# Editing a nanobody against a DUF465 protein

The starting design is a 123-residue nanobody that sits against a mostly helical patch of its target, a DUF465 domain-containing protein from Pseudomonadota.

Target: MFADKEELIRQELYELQMEHQALDAMIHRMAGEATVDQLQIRRLKKTKLRLKDRIEHLRSELIPDLDA

Starting nanobody: QVQLVESGGGLVQAGGSLRLSCAASESIFSRYNMGWFRQAPGPEREFVATIFRRTGVTYYRNSVKGRFTISRDNAKNTVYLQMNNMKPEDTAVYYCAAARAGFSESASEYDYWGQGTQVTVSS

Structure prediction before any mutation:
């Protein structure tokens, strides 16, 4: 009928992981620039951490180790 | 079928401003990271800016930082490039482009392209 909750969570995890990877690549590119903006890199690393926290939260929803 | 359509190009005096628009199909806009490239006379398209679909994080080539701003309007499935304090070296055909995932300054990593819009900056 419609996708179950587990499949929707897995699709969201895939999308978040791809953006986390892309953000990581961008931070690496910026760190190699001749004029490095350390404040901007710091802000991007915080954004990456928030994304990782969301990923970890969604992964915990896929592991049914708690009774409802 | 047409997937990306640029508009807003034209002639501007040095120091002036233009805003480019890129209307995207919903299927591209909802799933792809969007960016802008430009091509002056020469063989390669040059990366200008990108915006990440989920986080809204932006990245710019160094020569346009502080002058250009990329943004998204989710209600209109449109990406904008606001170009301020324009210089003659900004003269080029500007292309909207979309990549499924990842970050790249390489045009070969982008799957969809618009037709291009001419921007000319006179001194």
């Amino acid at each position: 009928m419609f996708a179950d909750k587990e499949e929707l969570i897995r699709q969201e995890l895939y999308e978040l992981q791809m953006e986390h990877q892309a953000l990581d690549a961008m931070i690496h590119r910026m760190a190699g620039e001749a004029t490095v903006d350390q404040l901007q890199i710091r802000r991007l690393k915080k954004t990456k951490l928030r994304l990782k926290d969301r990923i970890e939260h969604l992964r915990s929803e896929l592991i049914p180790d708690l009774d409802a | 079928q047409v997937q990306l359509v640029e508009s807003g190009g034209g002639l501007v005096q040095a120091g002036g401003s233009l805003r480019l628009s890129c209307a995207a199909s919903e299927s591209i806009f909802s799933r792809y990271n969007m960016g802008w490239f430009r091509q002056a006379p020469g063989p390669e398209r040059e990366f200008v800016a990108t915006i990440f679909r989920r986080t809204g994080v932006t990245y710019y080539r160094n020569s346009v930082k502080g002058r250009f701003t990329i943004s998204r309007d989710n209600a209109k499935n449109t990406v904008y490039l606001q170009m301020n304090n324009m210089k003659p070296e900004d003269t080029a055909v500007y292309y909207c482009a979309a990549a499924r995932a990842g970050f790249s300054e390489s045009a070969s990593e982008y799957d969809y392209w618009g037709q291009g819009t001419q921007v000319t900056v006179s001194s």

Numbering runs sequentially along each chain, without an antibody scheme. The nanobody's CDR2 loop reaches from the target's acidic Glu12, Glu15 and Glu19 across nonpolar Leu23 and Met26 to Glu33. Its CDR3 loop lies along the target's Glu15, Met18, Ala22, Met26 and Arg29.

All structures and outcomes here are computed, so real binding may differ. Each round edits the baseline, the best design so far, and is compared with it.

## 1. What happens when Asn33 becomes Asp?

The binder's Asn33, in CDR1, only grazes the target's Glu19. Asp is predicted to impair binding, and the baseline stays. The variant has no reliable placement on the target, perhaps because the new negative charge repels Glu19.

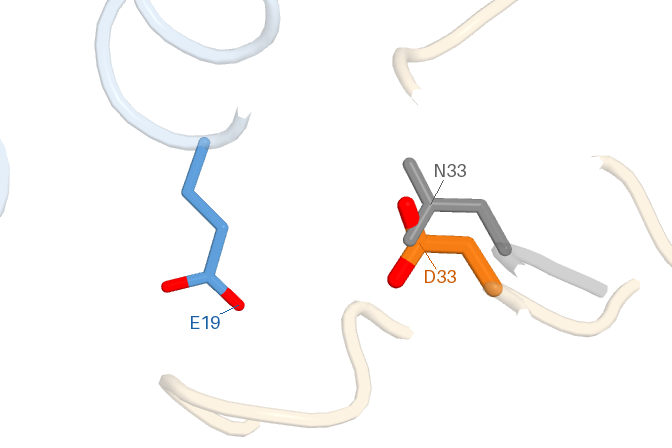
Asn33 to Asp near the target's Glu19, with the old side chain gray, the new one orange and target residues blue. In every panel, a dashed line is a polar contact in that particular model; some don't hold up in repeat predictions, and the text doesn't count them.

## 2. What does Gly102 to Gln do?

Gly102, in the binder's CDR3, makes slight contact with the target's Ala22. The variant is predicted to bind more tightly and becomes the baseline. Gln touches Ala22 just as lightly, while the binder's Arg53 settles against the target's Glu15. The contacts explain little, though replacing a flexible glycine may steady the loop.

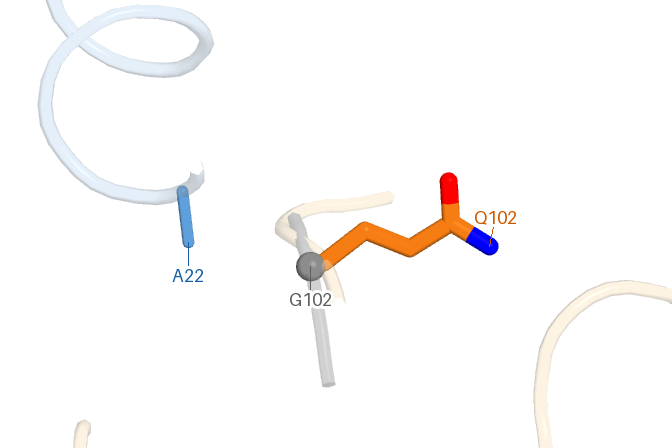
Gly102 to Gln beside the target's Ala22.

## 3. How does Thr55 to Arg fare?

The binder's Thr55, in CDR2, hydrogen-bonds to the target's Glu19, including through the backbone, and nestles against Thr47 and Leu51. Arg is predicted to be very damaging and is dropped. No dependable pose emerges. Despite a charge that complements Glu19, Arg is probably too long for this snug site.

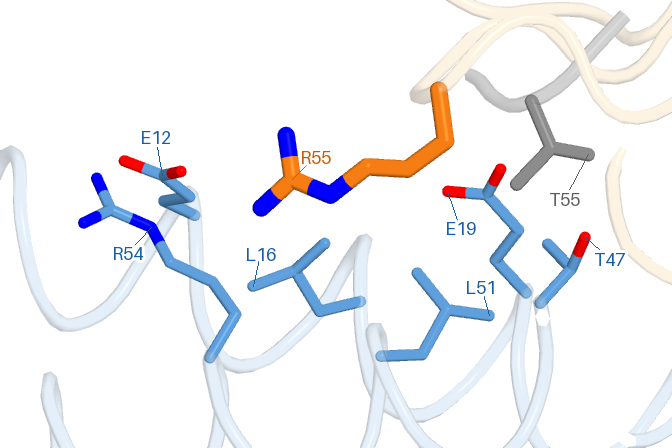
Thr55 to Arg among target residues including Glu19, Thr47 and Leu51.

## 4. What if Glu105 becomes Leu?

Glu105, in the binder's CDR3, forms a salt bridge with the target's Arg29. Leu is predicted to be tolerated, with about the same binding, so Glu stays. Leu rests against Arg29, and the binder's Arg53 loses its packing on the target's Glu15. Nonpolar contact with the arginine's carbon chain may offset the missing bridge.

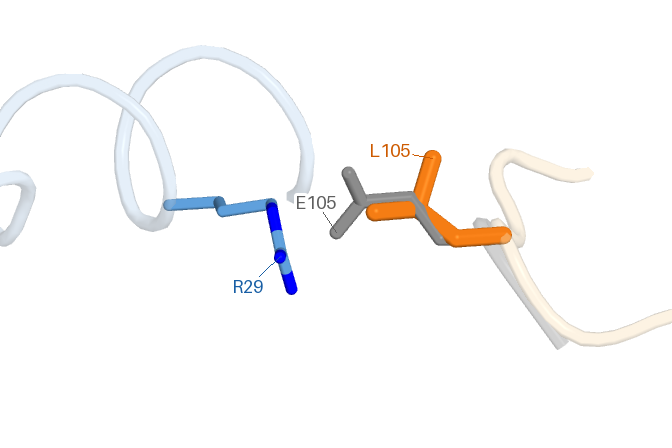
Glu105 to Leu next to the target's Arg29.

## 5. And Glu105 to Asn?

This edit swaps the same partner of the target's Arg29 for a short, neutral amide. The result is a poorer predicted binder and is set aside. Asn still meets Arg29, but the binder's Val57 loses contact with the target's Met26, and its Phe103 with Arg29. Asn seems to offer neither Glu's charge nor Leu's nonpolar surface.

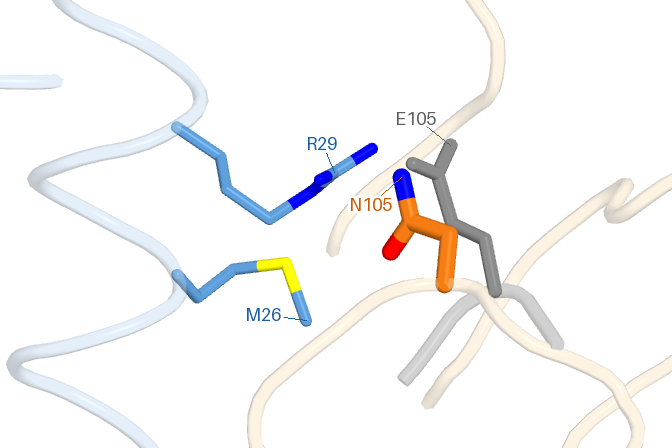
Glu105 to Asn, with the target's Met26 and Arg29.

## 6. What comes of Tyr59 to Met?

The binder's Tyr59, in CDR2, lies against the target's Met26 and Met30 and hydrogen-bonds to Glu33. With Met, the design is predicted to bind much more weakly, so Tyr remains. The model cannot place this variant with confidence. Met is nonpolar, but likely cannot stand in for a flat ring tipped with a hydroxyl.

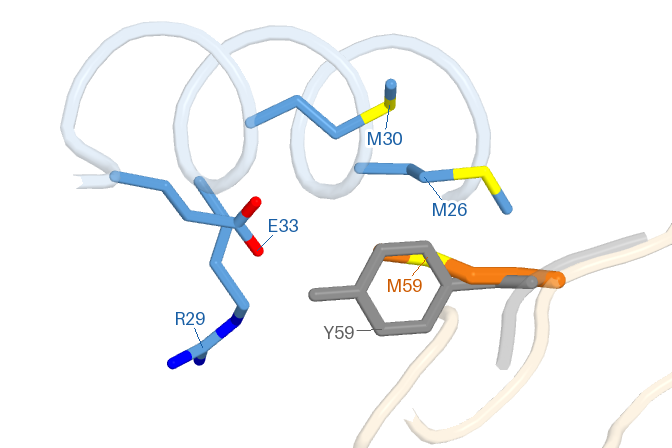
Tyr59 to Met near the target's Met26, Met30 and Glu33.

## 7. What does Phe52 to His change?

Phe52, in the binder's CDR2, covers the target's Glu19, Ala22, Leu23 and Met26. His is predicted to impair binding severely and is not kept. The pose becomes uncertain. This patch is largely nonpolar, and burying a polar ring there is probably costly.

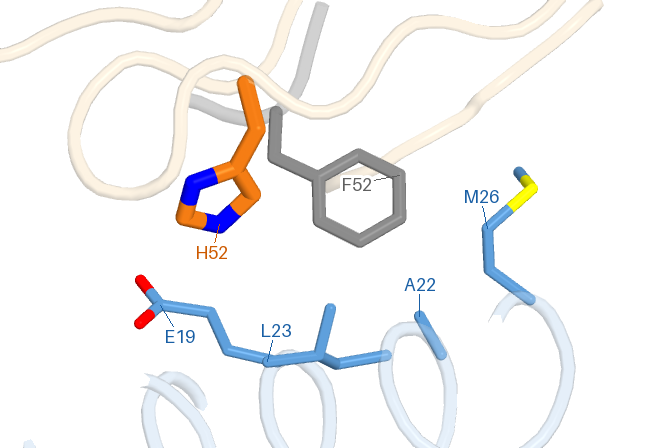
Phe52 to His against the target's Glu19, Ala22, Leu23 and Met26.

## 8. What follows from Arg54 to Ile?

The binder's Arg54, in CDR2, forms a salt bridge with the target's Glu12, touches Leu16 and Glu19, and makes a backbone hydrogen bond to Glu19. Ile is predicted to be advantageous and joins Gln102 in the baseline. It gives up the bridge but keeps the other contacts and adds Glu15, which the binder's Arg53 stops packing against. A compact nonpolar group may suit the surface around Leu16 better than a long, charged one.

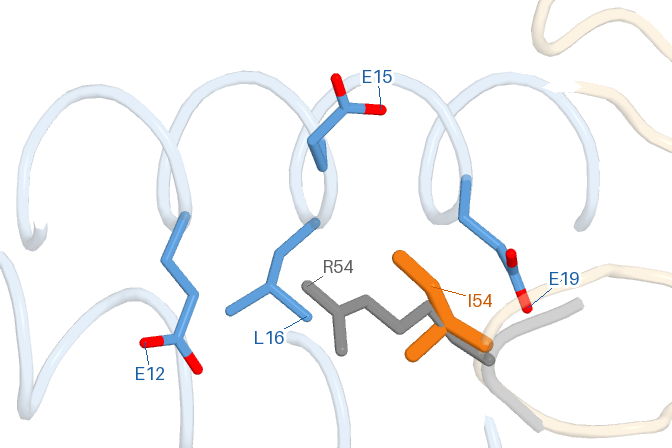
Arg54 to Ile, with the target's Glu12, Glu15, Leu16 and Glu19.

## 9. How does Tyr59 to Lys turn out?

The binder's Tyr59 still spans the target's Met26, Met30 and Glu33. Lys makes a far poorer predicted binder and is discarded. It keeps only the Met26 contact and brings its positive charge close to the target's Arg29, while the binder's Thr55, Ala101 and Phe103 each lose some packing. Repulsion may contribute, but the result with Met suggests that losing Tyr is costly in itself.

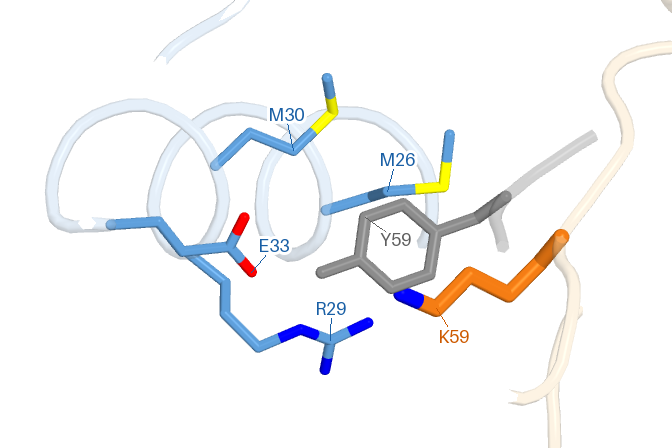
Tyr59 to Lys near the target's Met26, Arg29, Met30 and Glu33.

## 10. What about Phe103 to Leu?

Phe103, in the binder's CDR3, lies across the target's Ala22, Ala25, Met26 and Arg29. Leu is predicted to weaken binding greatly, so Phe stays. Leu merely brushes Ala22 and Met26. The binder's Phe52 and Val57 also lose Met26, and its Tyr59 loses Met30, although its Arg31 gains a hydrogen bond to the target's Gln11. The broad ring appears to help seat both loops.

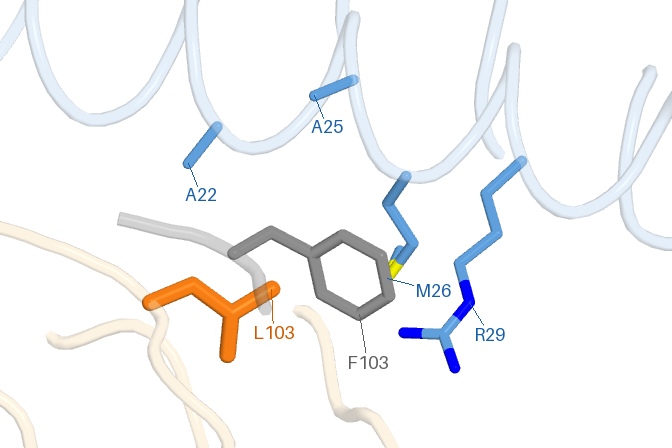
Phe103 to Leu over the target's Ala22, Ala25, Met26 and Arg29.

## 11. What is the effect of Arg53 to Phe?

The binder's Arg53, in CDR2, forms a salt bridge with the target's Glu15. The variant is predicted to bind more weakly, leaving the baseline unchanged. Phe leans on Glu15, but the bridge is gone, as is the one from the binder's Arg100 to the same glutamate. Packing alone seems a poor substitute for charge pairing here.

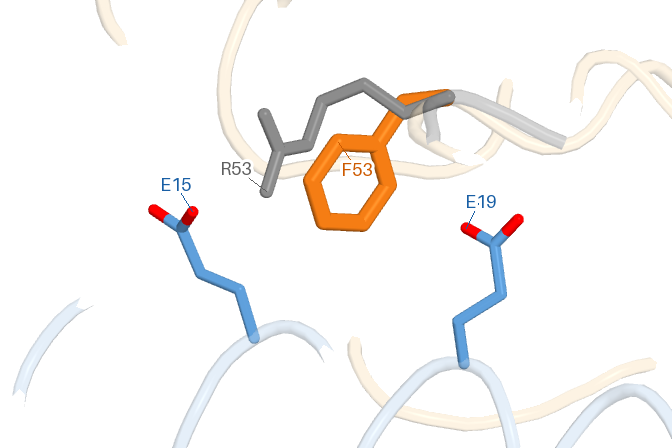
Arg53 to Phe beside the target's Glu15 and Glu19.

## 12. What happens with Phe103 to Ser?

A small polar side chain replaces the binder's ring over the target's Ala22, Ala25, Met26 and Arg29. The edit is predicted to be highly damaging and is not carried forward. Ser makes no lasting contact with the target. Like Leu, it is probably too small to cover this stretch of helix.

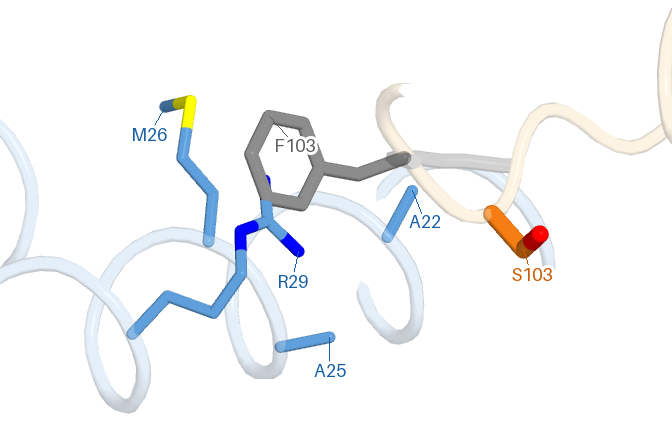
Phe103 to Ser, with the target's Ala22, Ala25, Met26 and Arg29.

## 13. Where does Ala101 to Phe lead?

Ala101, in the binder's CDR3, touches the target's Met18. Predicted binding is essentially unchanged with Phe, and Ala is retained. The ring reaches the target's Tyr14 as well as Met18, but the binder's Phe103 loses contact with the target's Ala25. The gain and loss may cancel.

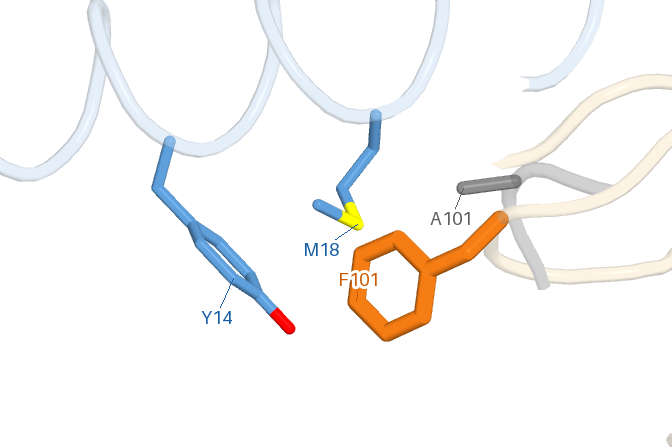
Ala101 to Phe near the target's Tyr14 and Met18.

## 14. How does Glu105 to Tyr compare?

In the baseline, the binder's Glu105 both rests against the target's Arg29 and pairs with its charge. Tyr is predicted to impair binding, so Glu stays. Tyr contacts and hydrogen-bonds to Arg29, while the binder's Phe103 slips off the target's Ala25. Since uncharged Leu is tolerated, the lost bridge is unlikely to be the whole explanation; the bulky ring may disturb the loop.

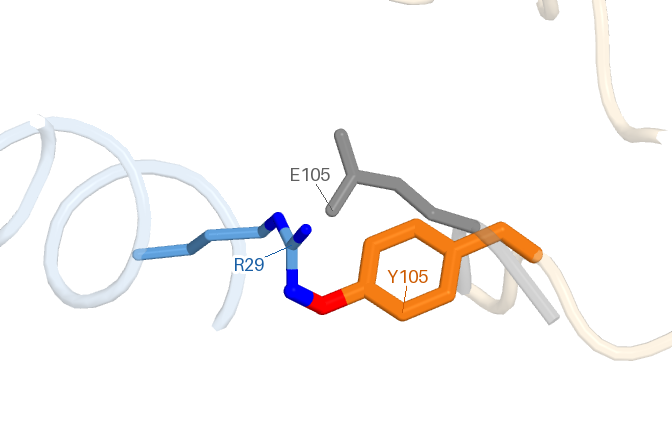
Glu105 to Tyr next to the target's Arg29.

## 15. What does Phe52 to Leu bring?

The binder's Phe52 still sits on the target's Glu19, Ala22, Leu23 and Met26. Leu gives a better predicted binder, which becomes the baseline. It keeps all these contacts. The binder's Arg53 also gains a hydrogen bond to the backbone of the target's Glu15, and its Arg100 meets the target's Met18. A smaller side chain that is still nonpolar may let the loops settle closer.

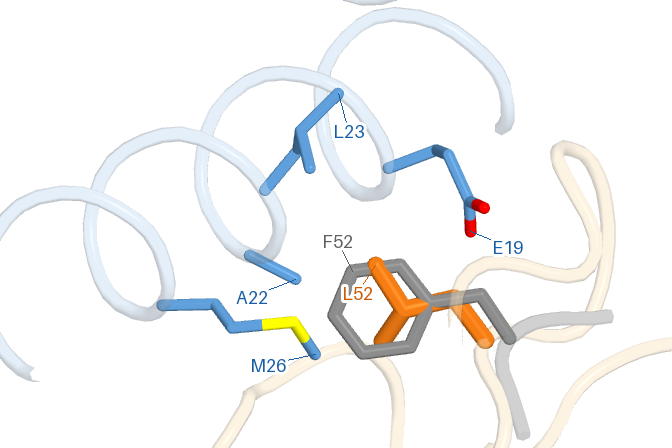
Phe52 to Leu against the target's Glu19, Ala22, Leu23 and Met26.

## 16. What if Leu52 becomes His?

The binder's Leu52 now occupies the patch formed by the target's Glu19, Ala22, Leu23 and Met26. With His, the design is predicted to bind far more weakly, and Leu stays. As in round 7, no trustworthy pose is found, which again suggests that this site disfavors a polar ring.

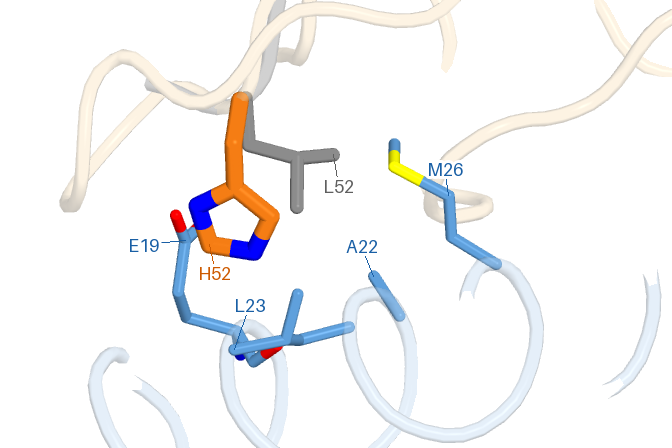
Leu52 to His, laid onto the earlier design's pose, with the target's Glu19, Ala22, Leu23 and Met26.

## What does this target want from a binder?

The best design, from round 15, carries Gly102 to Gln, Arg54 to Ile and Phe52 to Leu. It is predicted to bind much more tightly than the start, with a confidently modelled interface.

Final nanobody: QVQLVESGGGLVQAGGSLRLSCAASESIFSRYNMGWFRQAPGPEREFVATILRITGVTYYRNSVKGRFTISRDNAKNTVYLQMNNMKPEDTAVYYCAAARAQFSESASEYDYWGQGTQVTVSS

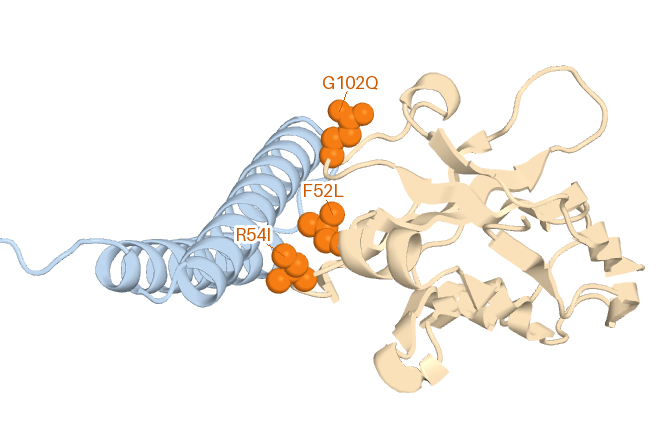
The final complex, with the target pale blue, the binder pale orange and side chains that differ from the start as orange spheres.

The predictions favor nonpolar cover over the target's Ala22, Leu23 and Met26, with Leu at binder position 52 and the broad ring of Phe at 103, alongside the unedited Val57. They also favor Ile at 54 near the target's Leu16, and Gln over Gly at 102.

Around this core, the favored polar contacts are the binder's Arg53 and Arg100 with the target's Glu15, its small Thr55 with Glu19, and its Tyr59 with Glu33. Position 105, facing the target's Arg29, accepts Glu or Leu, and 101 accepts Ala or Phe.

The predictions argue most strongly against His at 52, Arg at 55, Met or Lys at 59, and smaller side chains at 103. They also disfavor Asp at 33, Phe at 53, and Asn or Tyr at 105.